# Tuning a minibinder against a DUF2628 protein

The target is a DUF2628 domain-containing protein from Mycobacteriales, or possibly one domain of it. Its binding site is mostly helical and rich in aromatic side chains, with a few polar residues alongside.

Target sequence: MTDADAPAQLSPSWRQRFAFFDAYGLPSSSPQGRDAIRALPWRDRIRINSNFWAFVFFPFYFFVKGMWRKGLTWAAVAVALATVGVTLDLSDQIARAVGIGLAAAAMTTANYAYYLHVVKGSQSWNVLEGFGRRSAD

The starting binder, 63 residues long: DDEDEEFRFLTYASLRMLDRLEAFFTRKLEEAKRSGASPELIKAIEKILKAIRGAKAFYEKLL

Here is the predicted structure of the unmutated complex.
Amino acid sequence: MTDADAPAQLSPSWRQRFAFFDAYGLPSSSPQGRDAIRALPWRDRIRINSNFWAFVFFPFYFFVKGMWRKGLTWAAVAVALATVGVTLDLSDQIARAVGIGLAAAAMTTANYAYYLHVVKGSQSWNVLEGFGRRSAD
Amino acid sequence: DDEDEEFRFLTYASLRMLDRLEAFFTRKLEEAKRSGASPELIKAIEKILKAIRGAKAFYEKLL
Repeated sequence: MTDADAPAQLSPSWRQRFAFFDAYGLPSSSPQGRDAIRALPWRDRIRINSNFWAFVFFPFYFFVKGMWRKGLTWAAVAVALATVGVTLDLSDQIARAVGIGLAAAAMTTANYAYYLHVVKGSQSWNVLEGFGRRSAD
Repeated sequence: DDEDEEFRFLTYASLRMLDRLEAFFTRKLEEAKRSGASPELIKAIEKILKAIRGAKAFYEKLL
């Protein structure tokens, strides 16, 4: 195996995230998940619920981790919102806030997205895959 | 610390992607100027290139 990011070489942080998702899914998806997340130290709660590198390296993080379809979706959303902002002549402050908001959304969704990608073999375009109860589409 | 290798890898990979985007939009800017595209389109591409260069500078400082 030629890829250093193979699942068998997961960092301790990713092993903890994956173990939680295997046992409970998303923390908010069940009472058991909510109880389990509350029982953890605050540092572990942050590690499971957020991905700081997905924020800092938005949207490139998804491409680097192999989630090309979700990465393209994030990029397309960012371009669409930027285009709307230019068309409406919105201020640079609003454009920055939108960018920060997108990066923050990626930060809170990337961990489970990567879990689905690696563990479940997901090739979904949906950057919010698994976060809704109505994912019949 | 123990995430330092991932951080460096993400930084270099992001810079590589930004280099490719810069090259692409530089070509698009030159094409737009040659074809007589609207001033609005030309300014939009120039803003995109400015943002790309700013992002590159940010990531380069992390190294």

Nothing was assayed: all structures and effects on binding are computed predictions.

At the start, the binder's first helix lay against target W53, F57, F60, Y61, F63 and V64 and formed a salt bridge with target K65. Its second helix reached the site through binder Y59. Each step below changed the baseline, meaning the best design so far.

## Step 1: S14D

Taken alone, S14D was predicted to bind far less tightly than the baseline. Binder S14, in helix 1, had rested against target F60, and with aspartate no reliable pose emerged. A larger, charged group is probably costly to bury against an aromatic ring.

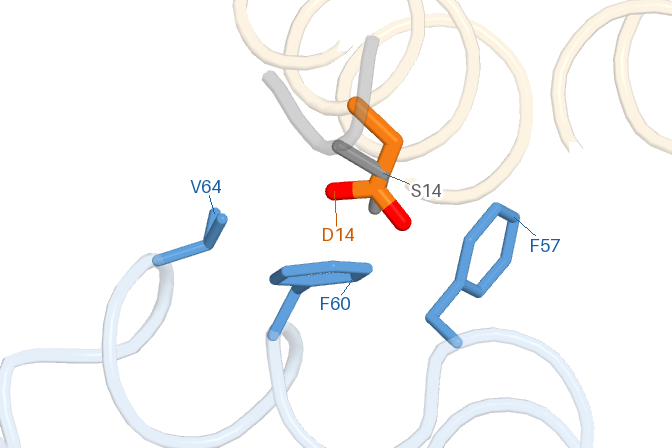
S14D beside target F57, F60 and V64, with the old side chain gray, the new one orange and the target's residues blue. The close-ups each come from a single predicted structure, whose polar contacts are dashed; the discussion ignores those that don't recur across predictions.

## Step 2: E3R and Y59P

The variant with E3R and Y59P was modelled as associating far less readily, and could not be placed with confidence. Binder E3 had only grazed the target, whereas Y59 had hydrogen-bonded to the backbone of target V56 and leaned on F57 and F60. Proline can replace neither the hydroxyl nor the aromatic ring, and it disrupts helices, making it the likelier, though unproven, cause.

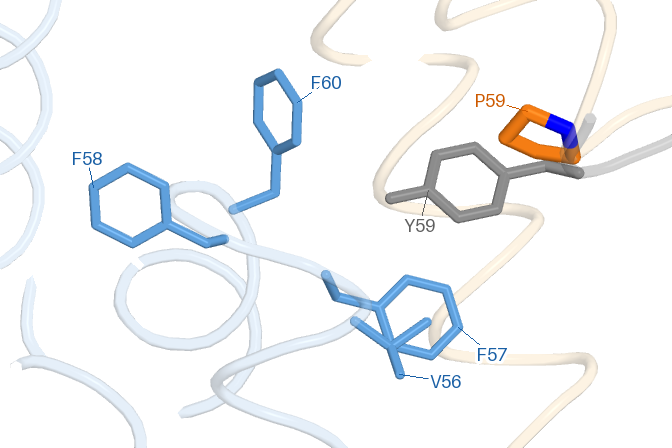
Y59P with target V56, F57, F58 and F60.

## Step 3: S14Y

Within the binder, S14Y sharply decreased predicted affinity. Serine's contact with target F60 gave way to an uncertain pose. Tyrosine might seem a natural partner for phenylalanine, but there may have been no room for it.

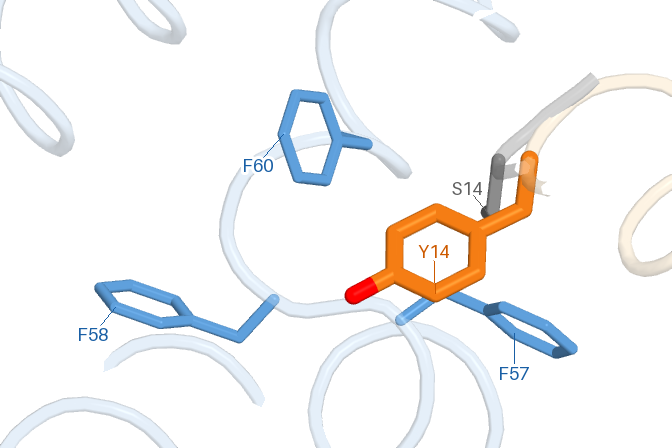
S14Y near target F57, F58 and F60.

## Step 4: L62F

L62F was predicted to make the binder more potent at binding, and was kept. In helix 2, leucine had made no lasting contact, but phenylalanine reached target V56 and F57, plausibly extending the hydrophobic interface. Binder D2 also gained contact with target S11, and binder E3 a hydrogen bond to target W53.

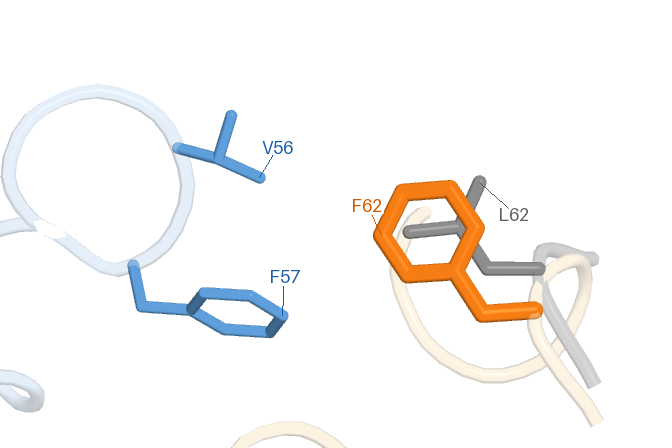
L62F with target V56 and F57.

## Step 5: D2Y and F9L

Taken together, D2Y and F9L gave tighter predicted binding, and both joined the baseline. Binder D2 had touched target S11, while tyrosine covered P12 too. Binder L9 met target V64 as phenylalanine had. Binder E3 and E6 lost their contacts with target W53. The broader tyrosine contact may have outweighed that loss, but neither substitution was tested alone.

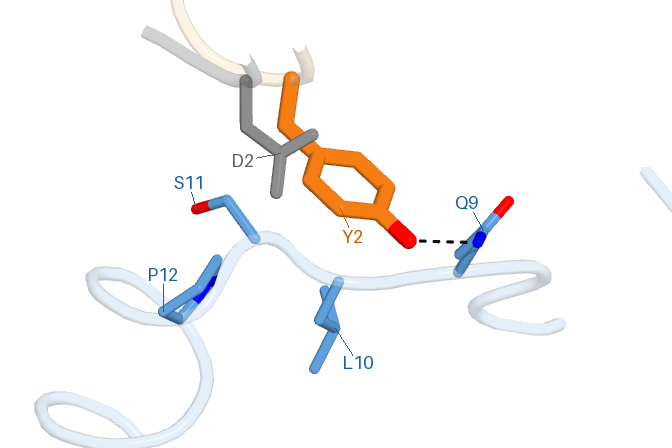
D2Y beside target Q9, L10, S11 and P12.

## Step 6: F58N

The F58N variant was expected to associate about as readily as the baseline, and was not kept. Binder F58, in helix 2, had only brushed target V56, and asparagine made no steady contact. The ring apparently contributed little.

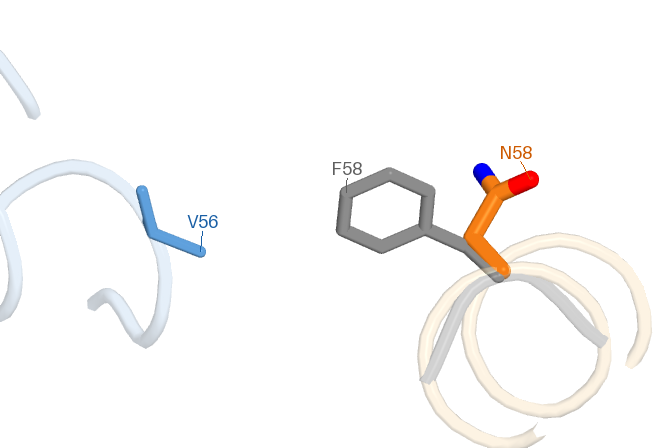
Binder F58N near target V56.

## Step 7: A13Y and Y59Q

A13Y with Y59Q greatly lowered computed affinity, leaving no dependable pose. Binder A13 had sat just within reach of target V64, where tyrosine might clash. Glutamine at binder position 59 removed the ring that lay on target V56, F57 and F60, along with the hydroxyl suited to bonding the V56 backbone. Either change could be responsible.

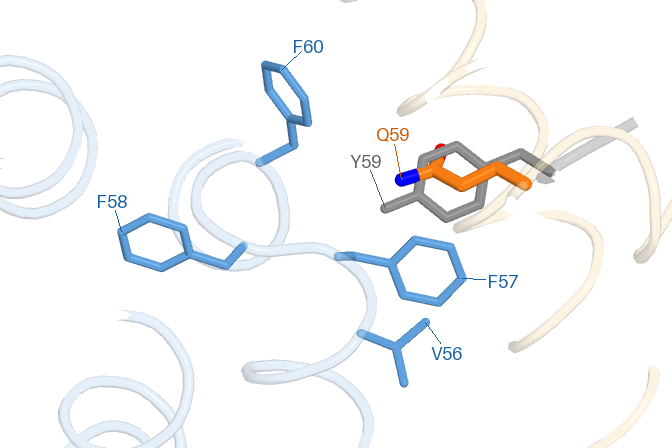
Y59Q with target V56, F57, F58 and F60.

## Step 8: F7Y

F7Y was predicted to render binding less potent. Binder F7, in helix 1, had contacted target W53 and F57, but tyrosine retained only W53. The added hydroxyl may have fitted poorly in this nonpolar spot and displaced the ring.

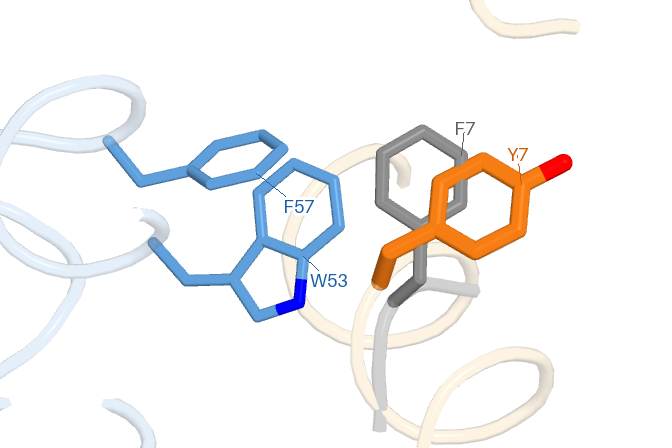
F7Y beside target W53 and F57.

## Step 9: S14M

On its own, S14M gave much looser predicted binding. With methionine replacing the serine against target F60, no trustworthy pose was found. Charged, aromatic and flexible nonpolar replacements had now fared alike. All are larger than serine, which suggests that space was the constraint.

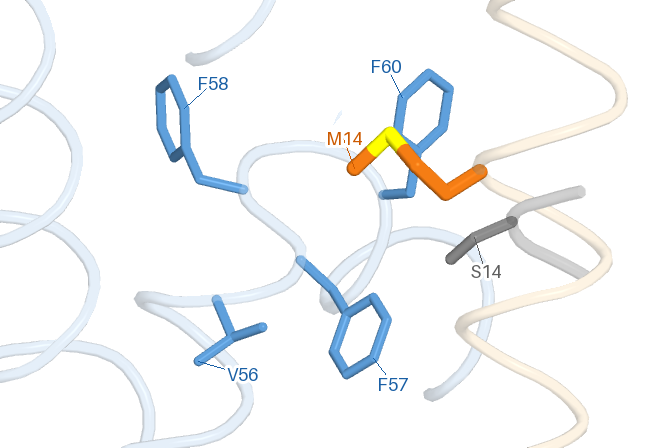
S14M with target V56, F57, F58 and F60.

## Step 10: T11V

The T11V variant was modelled as associating less readily than the baseline. Binder T11, in helix 1, had only skimmed target F57. Valine settled against that ring, but binder F62 lost its own contact with it, so one interaction may have displaced a more useful one.

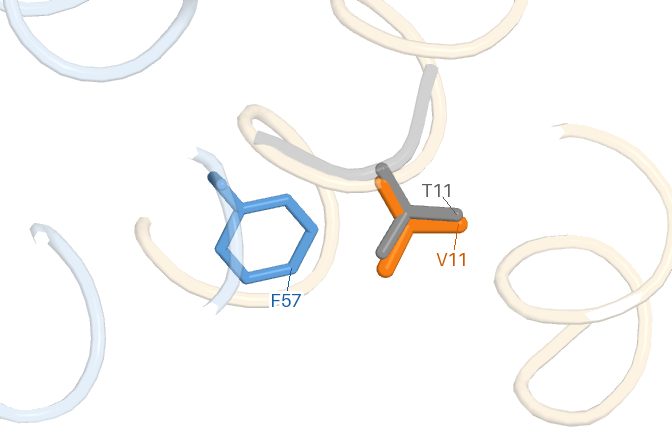
T11V next to target F57.

## Step 11: A13G

Within the binder, A13G increased predicted affinity and was carried forward. Glycine, like alanine, scarcely touched target V64. Elsewhere, binder E6 gained a hydrogen bond to target W14, and binder L9 eased away from target V64. The local contacts do not explain the gain, though losing the methyl group may have let helix 1 settle differently.

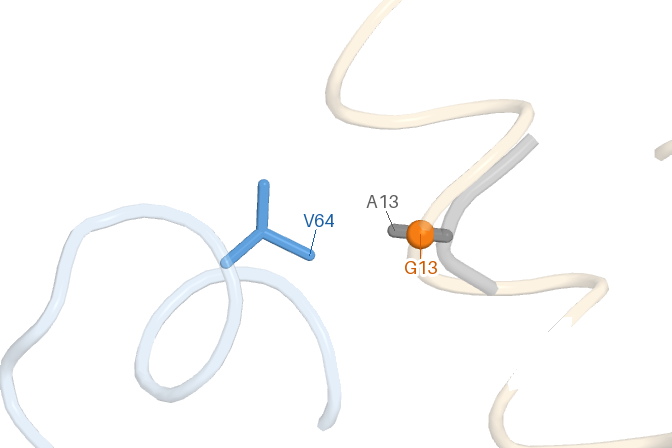
A13G near target V64.

## Step 12: L10V and L18I

L10V with L18I was expected to make binding less potent. Binder L10 had nestled among target W53, F57, Y61 and V64, and the shorter valine reached only F57 and Y61. Binder I18 kept leucine's contact with target F60, while binder E6 gained a hydrogen bond to target Y61. Lost packing at position 10 seems the likelier cause, although the pair was not separated.

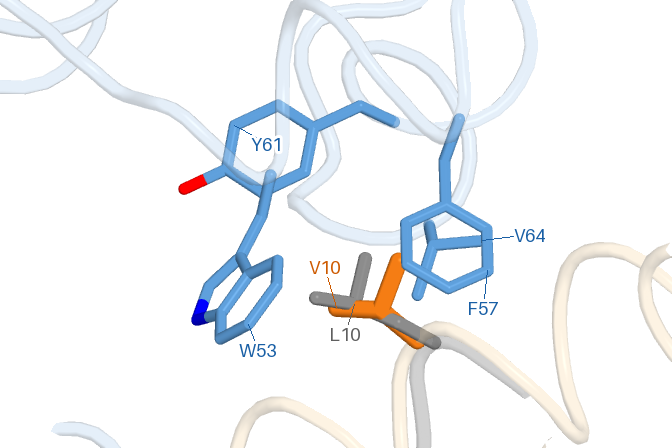
Binder L10V among target W53, F57, Y61 and V64.

## Step 13: D4E and E40K

Together, D4E and E40K left predicted binding about as tight as before, and the baseline stood. Neither binder position, in helices 1 and 2 respectively, engaged the target before or after, which probably explains why even a charge reversal mattered little.

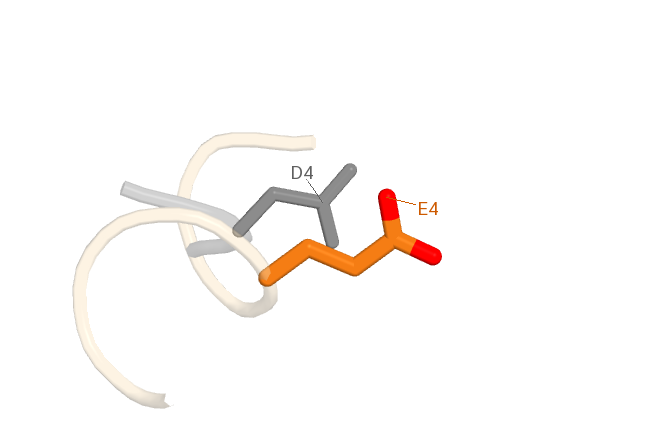
D4E, with no target residue close enough to draw.

## Step 14: L9E

The L9E variant was computed to associate about as readily as the baseline, and was not adopted. Leucine and glutamate both merely grazed target V64. At the rim of the interface, a charge can presumably stay in water.

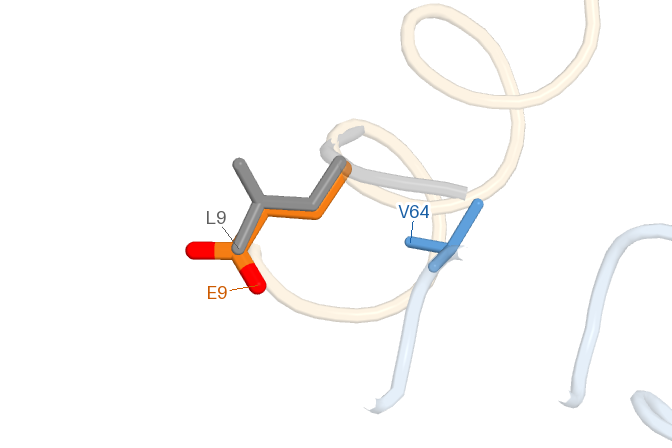
L9E near target V64.

## Step 15: T26S

T26S did not appreciably alter predicted affinity and was set aside. Neither side chain at this helix 1 position held on to the target. Binder L9 regained its packing against target V64, with no evident benefit.

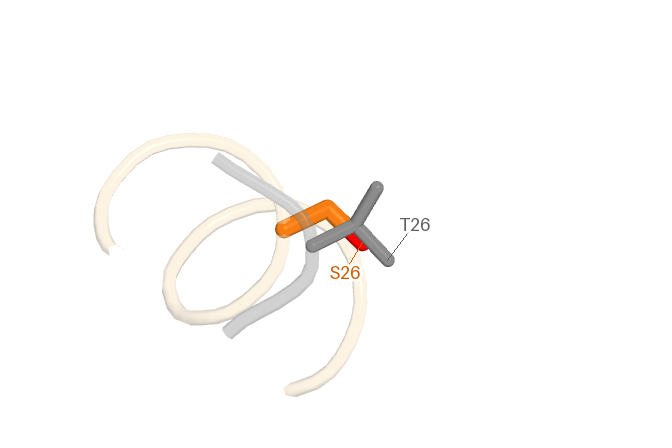
T26S, with no target residue within drawing range.

## Step 16: Y12R and K28E

Y12R with K28E was expected to leave binding about equally potent, so the baseline remained. Both helix 1 positions lacked lasting target contacts before and after, and their new charges probably faced solvent.

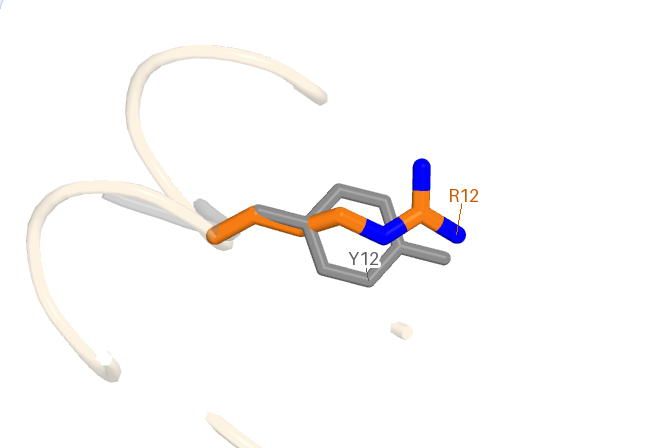
Y12R, with no target residue near enough to show.

## Step 17: E6P and F62I

Combined, E6P and F62I gave far weaker predicted binding. Proline lost binder E6's hydrogen bond to target W14 and salt bridge with K65. Isoleucine hardly reached target F57, where binder F62 had covered both V56 and F57. The pose shifted: binder Y2 left target S11, while binder E5 picked up hydrogen bonds to target W14 and Y61 and contact with W53. These evidently did not compensate, and either substitution may have driven the loss.

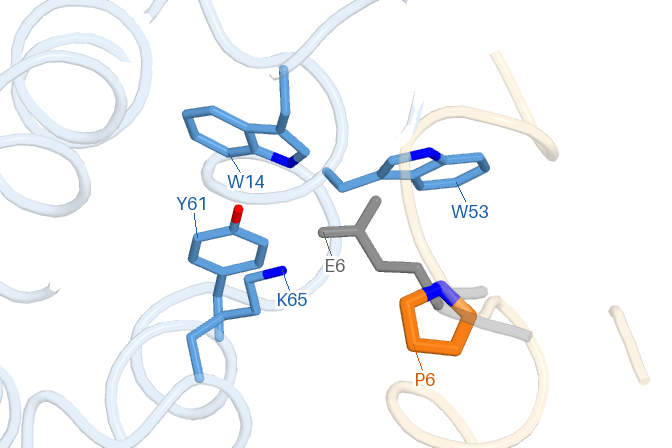
E6P with target W14, W53, Y61 and K65.

## Step 18: I48A

The I48A variant was predicted to associate about as readily as the baseline, and was not retained. This helix 2 position had no persistent target contact with either residue, so trimming it apparently spared the interface.

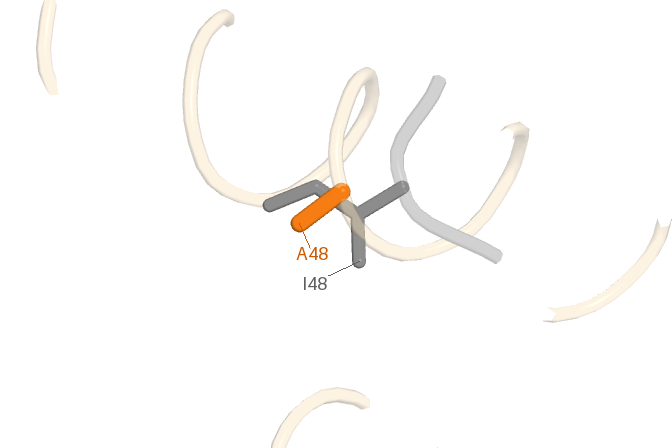
I48A, with no target residue close enough to appear.

## What this target wants from a binder

The best design carried L62F, D2Y, F9L and A13G, and was predicted to bind far better than the starting one, with a confidently modelled interface.

Final sequence: DYEDEEFRLLTYGSLRMLDRLEAFFTRKLEEAKRSGASPELIKAIEKILKAIRGAKAFYEKFL

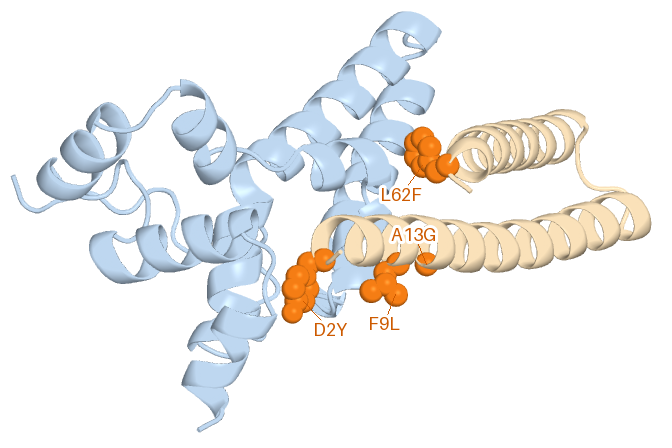
The final complex, with the target pale blue, the binder pale orange and side chains that differ from the start as orange spheres.

The predictions favor a hydrophobic face on helix 1: binder F7 against target W53 and F57, a full-length leucine at binder position 10 among target W53, F57, Y61 and V64, and binder M17 and L18 around target F60. On helix 2, they favor aromatic rings, with binder Y59 and F62 covering target V56 and F57, and the tyrosine also meeting F60 and bonding to the V56 backbone.

Near the binder's N-terminus, E6 supplies the polar anchor to target W14 and K65, while binder Y2 lay against target Q9 and S11 in the final model. Small residues are favored in the middle of helix 1, namely glycine at 13 and serine at 14.

The predictions argue against enlarging binder S14, adding a hydroxyl to F7 or putting valine at 11. Less directly, paired substitutions warn against shortening L10 or replacing E6, Y59 or F62, particularly with a helix-breaking proline at 6 or 59. Binder positions 4, 9, 12, 26, 28, 40, 48 and 58 accepted the changes tried with no clear cost to predicted binding.